The target is DsdC, a DNA-binding transcriptional regulator from Enterobacterales; the sequence used here may be just one domain of it. The site is mostly helical, with hydrophobic side chains bordered by charged and polar ones.

Target sequence: MEPLREIRNRLLNGWQLSKMHTFEVAARHQSFALAAEELSLSPSAVSHRINQLEEELGIQLFVRSHRKVELTHEGKRVYWALKSSLDTLNQEILDIKIRSYRER

Starting design, an 81-residue minibinder: SMSPQARRDQAELKRVQRRAMRNFVAFLASPEYKGLSPKEKARRFKEKQEEFVDALLEVLEPRPKLAEAFLAALDRDDAMN

The predicted pose of the binder on its target:
């Protein structure tokens, strides 16, 4: 079925990975604005991806305060898990390909 | 407005998506994964990503209207960049 094939391609080619990478960048900078700058996204796109990831995990990754971007306890655990995996992919699977999946 | 069946279908998709994402992240944090060589980490990462995708497709396959809505949502997410 063509819709299912397209969905599979979109998901495998980085839809979920782009949310994980967006979260890693935002957590590393402790700033959605700096993350948006690095990723060449709008700040609203960064916030949207993080909100979607939080919904999918069923947890909050950042403290709910508009004055500060700070990881929750669960956010720190997720951050270190994802960072290890993303660093491994950068070393073994070209970083440009991961970023290319994110950019689609 | 959405029909009751459409609401149930969306709820099922959300439940499966949440469970699949939790399983994926749990694997990445597991001692099994952390103990793998870099090449094996890349292979297992891809393998688990495929399992995540397969879980979602199992929900979408019998539900063509849900699948079309899901694809439209992916297109909207791309347009937000």
């Amino acid at each position: 079925m063509e819709p299912l094939r397209e969905i599979r391609n979109r998901l495998l080619n980085g839809w979920q990975l782009s949310k994980m990478h967006t979260f890693e960048v935002a957590a590393r900078h402790q700033s959605f604005a700096l993350a948006a700058e690095e990723l060449s996204l709008s700040p609203s796109a960064v916030s949207h991806r993080i909100n979607q990831l939080e919904e999918e995990l069923g947890i909050q990754l950042f403290v709910r305060s508009h004055r500060k971007v700070e990881l929750t306890h669960e956010g720190k655990r997720v951050y270190w898990a994802l960072k290890s995996s993303l660093d491994t992919l950068n070393q073994e699977i070209l970083d440009i390909k991961i970023r290319s999946y994110r950019e689609r | 407005s959405m029909s009751p069946q459409a609401r149930r279908d969306q709820a099922e998709l959300k439940r499966v998506q949440r469970r699949a994402m939790r399983n994926f992240v749990a694997f990445l944090a597991s001692p099994e994964y952390k103990g793998l060589s870099p090449k094996e980490k890349a292979r297992r990462f891809k393998e688990k990503q495929e399992e995540f995708v397969d879980a979602l497709l199992e929900v979408l396959e019998p539900r063509p209207k849900l699948a079309e809505a899901f694809l439209a949502a992916l297109d909207r997410d791309d347009a937000m960049n």

All structures and binding changes here come from computational prediction, not measurement. Each step mutates the binder and is compared with the template, the best design so far.

What do A42V and Q49D, both in helix 3, do to the starting design? Predicted binding is greatly improved, and this variant becomes the template. Binder Q49 lay against target L12 and hydrogen-bonded to its backbone; the shorter D49 rests on target Q16 instead. Position 42 only grazes the target either way. Binder F24 and L28 gain contacts with target Q16 and M20, so the helices may seat better, though neither mutation can be credited alone.

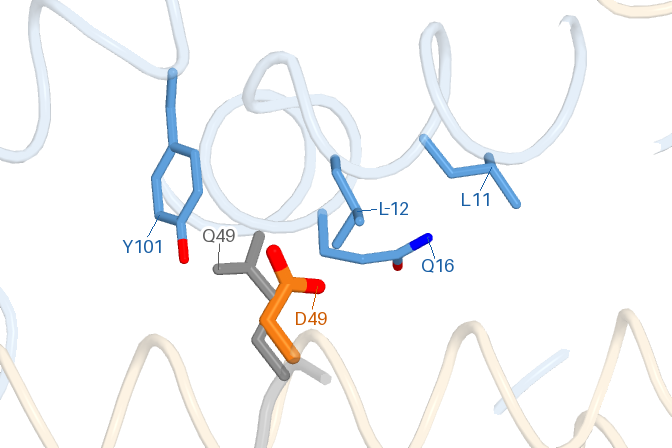
Q49D near target L11, L12 and Q16, with the old side chain gray, the new one orange and target residues blue. Throughout, dashed lines are the polar contacts of just the one model drawn; the text goes by what most predictions agree on, which may be fewer bonds.

How does the template respond to F45I, E61S and L74Q? Computed binding goes down. Binder L74 touched target I7, R10, L11 and W15, whereas polar Q74 keeps only W15. I45 loses target L17, and S61 scarcely reaches target L4. Thinner hydrophobic coverage is a plausible cause.

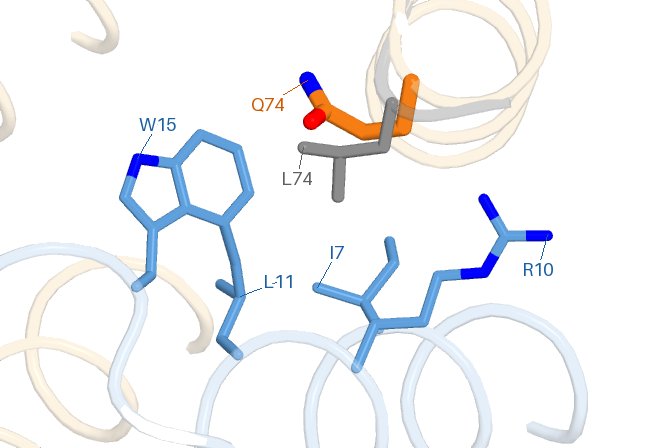
L74Q beside target I7, R10, L11 and W15.

What about K14L, Q17G and K41G? They are predicted to weaken binding severely, leaving no reliable bound arrangement. Binder K14 had formed a salt bridge with target E55, and K41 a hydrogen bond with target T88. The replacement side chains can do neither, and two glycines may also loosen the helices.

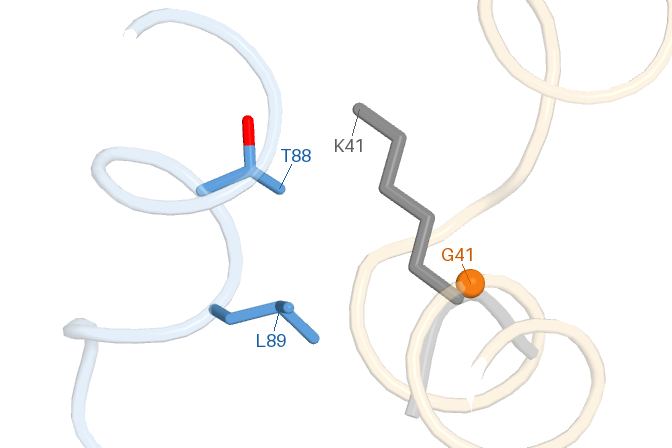
K41G laid onto the template's pose, near target T88 and L89.

What follows from A29G, K34Q and V53A? Predicted binding is improved, so all three are carried forward. Binder Q34 hydrogen-bonds to target S84, which the lysine only brushed. A53 gives up target R8 but keeps L11 and L12, while G29 retains little contact with target A81. The new bond or a closer fit of smaller residues could be responsible.

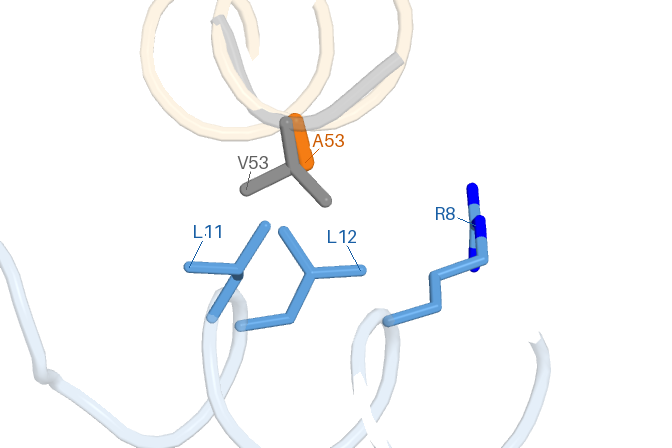
V53A beside target R8, L11 and L12.

How do Q10L, F24M and M80L fare? The trio is predicted to diminish binding. Binder M24 hardly reaches target M20, where the phenylalanine had rested. L80 trades contact with target S44 for a backbone hydrogen bond to S42, and position 10 has no consistent contact before or after. These mixed changes point to no clear cause.

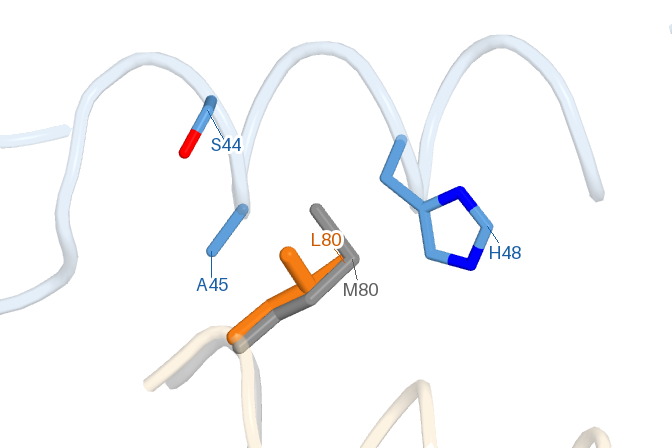
M80L beside target S44, A45 and H48.

What happens with R18Y, G29Y and F70R? Computed binding drops sharply, and no convincing complex emerges. Binder F70 had covered target I7 and L11, a greasy surface poorly suited to arginine's charge. Y18 removes a positive charge beside target E56, and Y29 adds bulk near target A81. Any of these might contribute.

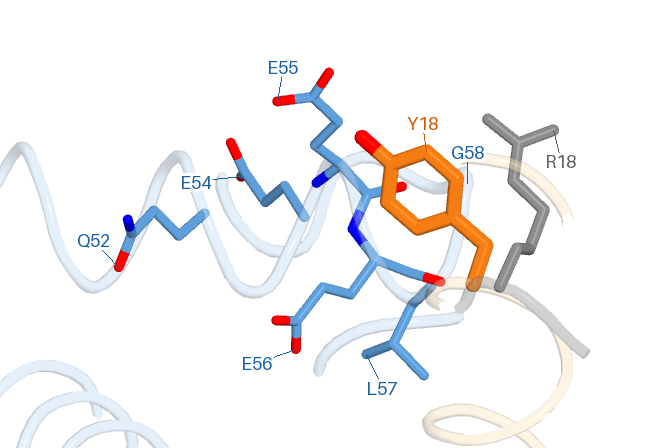
R18Y laid onto the template's pose, near target E55, E56, L57 and G58.

What is the effect of F45M and E61K in helix 3? Predicted binding is greatly reduced. Binder F45 spanned target L17, M20 and L89; the flexible methionine misses M20, perhaps filling this hollow less well than a ring. K61 still touches target L4, but reverses the charge near the target's arginine-rich first helix.

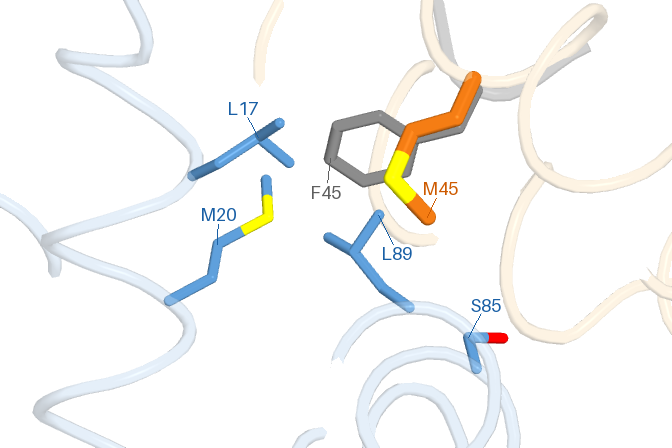
F45M among target L17, M20, S85 and L89.

Where do R22Y, L60S and D75L lead? They are predicted to weaken binding drastically, and the binder has no dependable placement. In the template, R22 hydrogen-bonds to the backbone of target L57, L60 covers target I7, and D75 pairs with target R10. The mutations alter the chemistry behind all three interactions, so the blame cannot be divided.

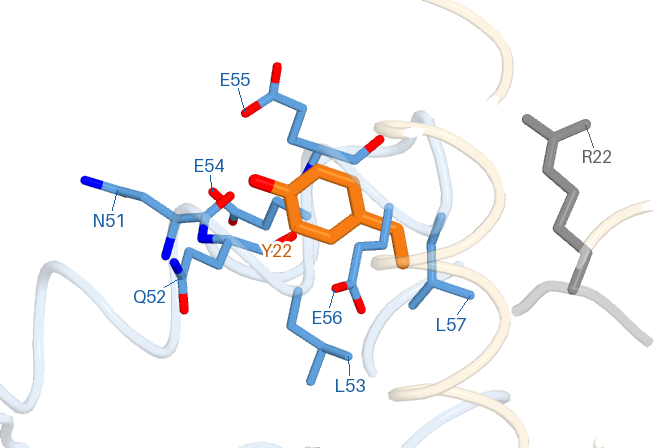
R22Y laid onto the template's pose, near target E55, E56 and L57.

What if D49Q restores the original glutamine, alongside M80L? Computed binding goes down steeply. Position 49 touches the target only lightly either way, and L80 keeps target H48 while losing S44 and A45. Binder L28 and F45 also both lose target M20. The result fits a preference for aspartate at 49 without isolating it.

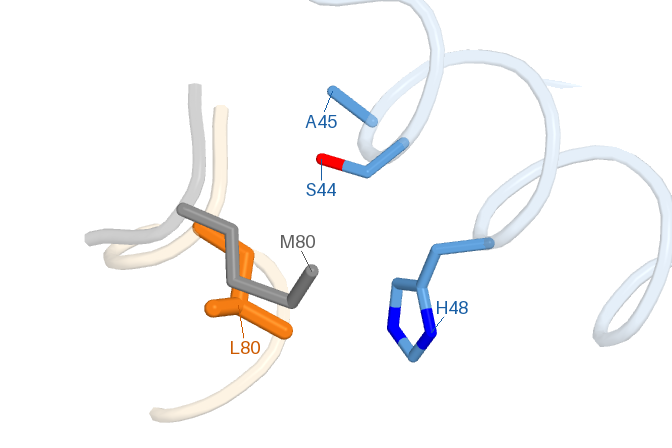
M80L near target S44, A45 and H48.

How do E61L and D78H compare with the template? Predicted binding is much reduced. Binder D78 formed a salt bridge with target R10; histidine lies against target W15 instead. L61 keeps the contact with target L4. Removing two acids near a positively charged helix probably costs more than the new packing returns.

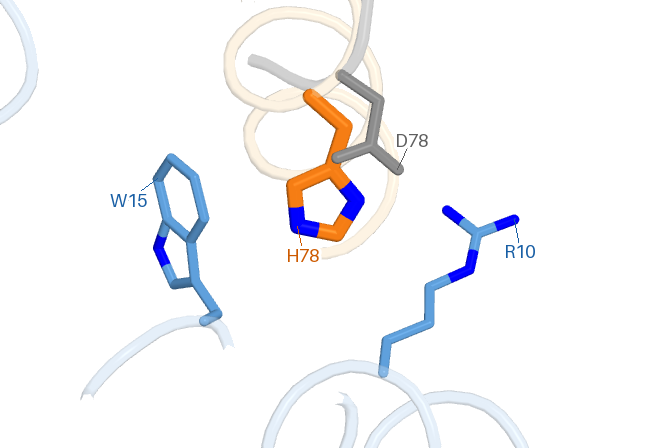
D78H beside target R10 and W15.

What comes of L28V, Q34L and P38A? Together they are predicted to diminish binding greatly. The shorter V28 no longer reaches target M20, although its backbone bonds to target S85. L34 touches target S84 but cannot form glutamine's hydrogen bond, and A38 largely withdraws from target T88. Each plausibly loosens this side of the interface.

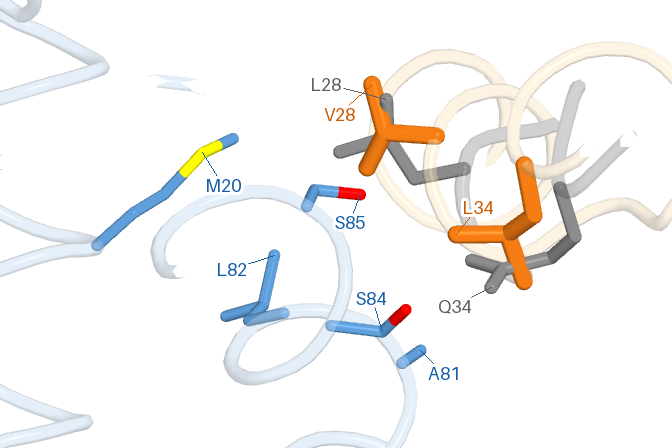
L28V and Q34L near target M20, A81, L82, S84 and S85.

What do A67V and L74T do in helix 4? Computed binding falls a long way. Binder T74 still hydrogen-bonds to target R10 and touches W15, but loses leucine's packing against R10. V67 stays at the fringe. As with the earlier glutamine, a polar residue at 74 seems a poor substitute, although neither was tested alone.

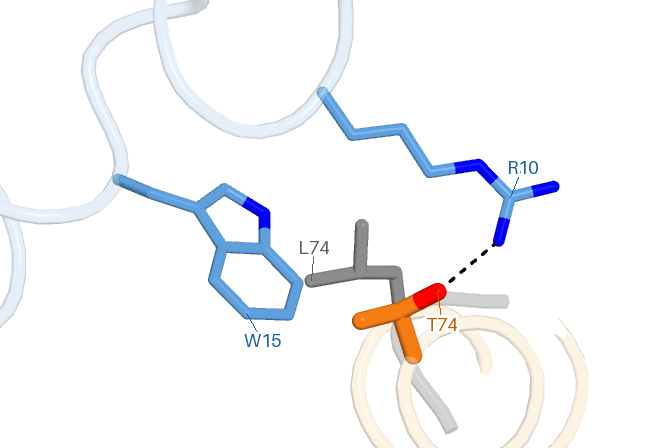
L74T beside target R10 and W15.

And R22A, K41Y and D49A? Predicted binding is strongly reduced. Binder A22 loses arginine's hydrogen bond to the backbone of target L57, and A49 only skims target L12. Y41 adds a hydrogen bond and packing with target S85, but binder Y33 loses that same partner, so the gain may be merely an exchange.

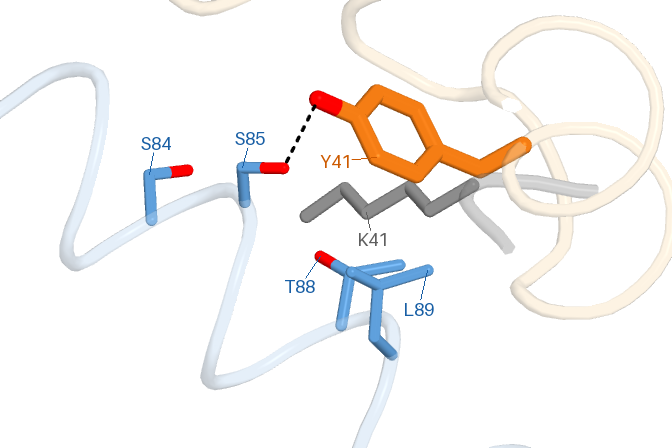
K41Y near target S84, S85, T88 and L89.

How does helix 3 take F52S and L57F? The pair is predicted to weaken binding heavily, with no trustworthy docked structure. Binder F52 had lain against target W15 and Q16, a surface serine is probably too small to cover. Binder L57 fitted among target L4, I7 and R8, where a rigid ring may be crowded.

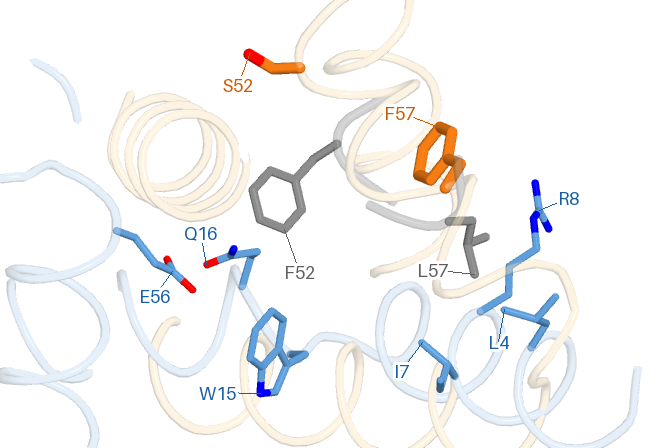
L57F and F52S laid onto the template's pose, near target L4, I7, R8, W15 and Q16.

What results from F24M, F27Y and M80L? They are predicted to boost binding, and the variant becomes the template. Binder M24 holds target M20, L80 makes a backbone hydrogen bond to target S42, and R18 gains a salt bridge with target E55. The earlier trio with Q10L shared two of these mutations, so the difference lies in adding Y27, keeping Q10, or both. Neither position touches the target consistently, which suggests an indirect effect.

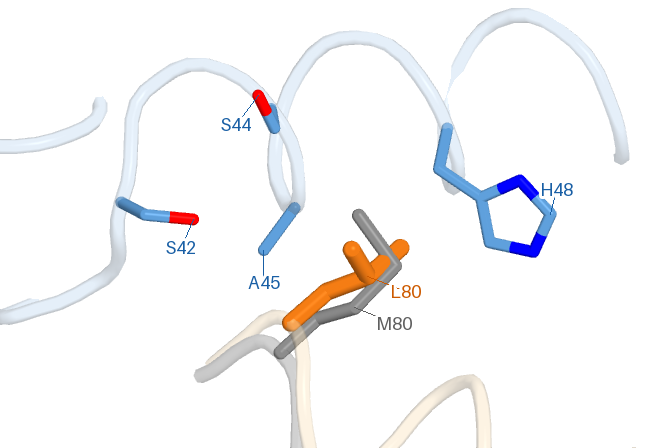
M80L beside target S42, S44, A45 and H48.

What happens with Q17M, L56F and N81Y? Computed binding goes down markedly. Binder N81 hydrogen-bonded to target R49 and, backbone to backbone, to S42; tyrosine loses both bonds and simply lies against target S40, L41 and S42. M17 and F56 add contacts with target E56 and Q16, but binder F52 loses target L11 and W15, possibly displaced by its bulkier neighbor.

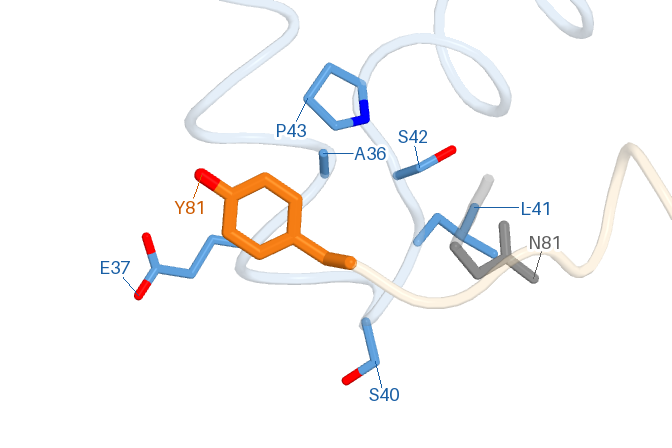
N81Y near target S40, L41 and S42, with the old binder laid onto the new pose.

The best design carries F24M, F27Y, A29G, K34Q, A42V, Q49D, V53A and M80L. Its predicted binding is greatly improved over the start, and its interface is modelled with confidence.

Final sequence: SMSPQARRDQAELKRVQRRAMRNMVAYLGSPEYQGLSPKEKVRRFKEKDEEFADALLEVLEPRPKLAEAFLAALDRDDALN

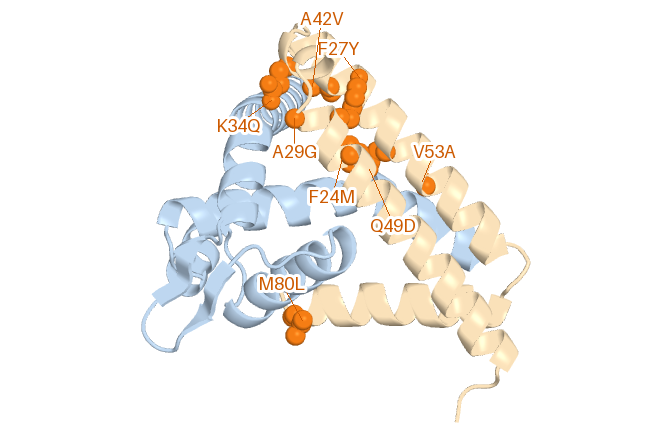
The final complex, with the target pale blue, the binder pale orange and side chains that differ from the start as orange spheres.

Because the mutations came in groups, the lessons for single positions are inferences. The predictions favor two well-covered hydrophobic areas. Binder F52, L57, L60, F70 and L74 cover the surface around target I7, L11 and W15, with a small alanine at 53. Binder M21, M24, V25, L28 and F45 cover the patch formed by target L17, M20, L57, L82 and L89.

Around these, the predictions favor matched polar partners: acidic binder D75 and D78 for target R10, basic R18 for target E55, and R22 for the backbone of target E56 and L57. Binder D77 supplies hydrogen bonds to target H48 and Q52, Q34 to target A81, and N81 to target S42 and R49. Aspartate at 49 and glutamate at 61 also appear worth keeping. The changes to avoid are shrinking the main hydrophobic residues or making them polar, crowding positions 56 and 57 with rings, and trading salt bridges or hydrogen bonds for extra bulk.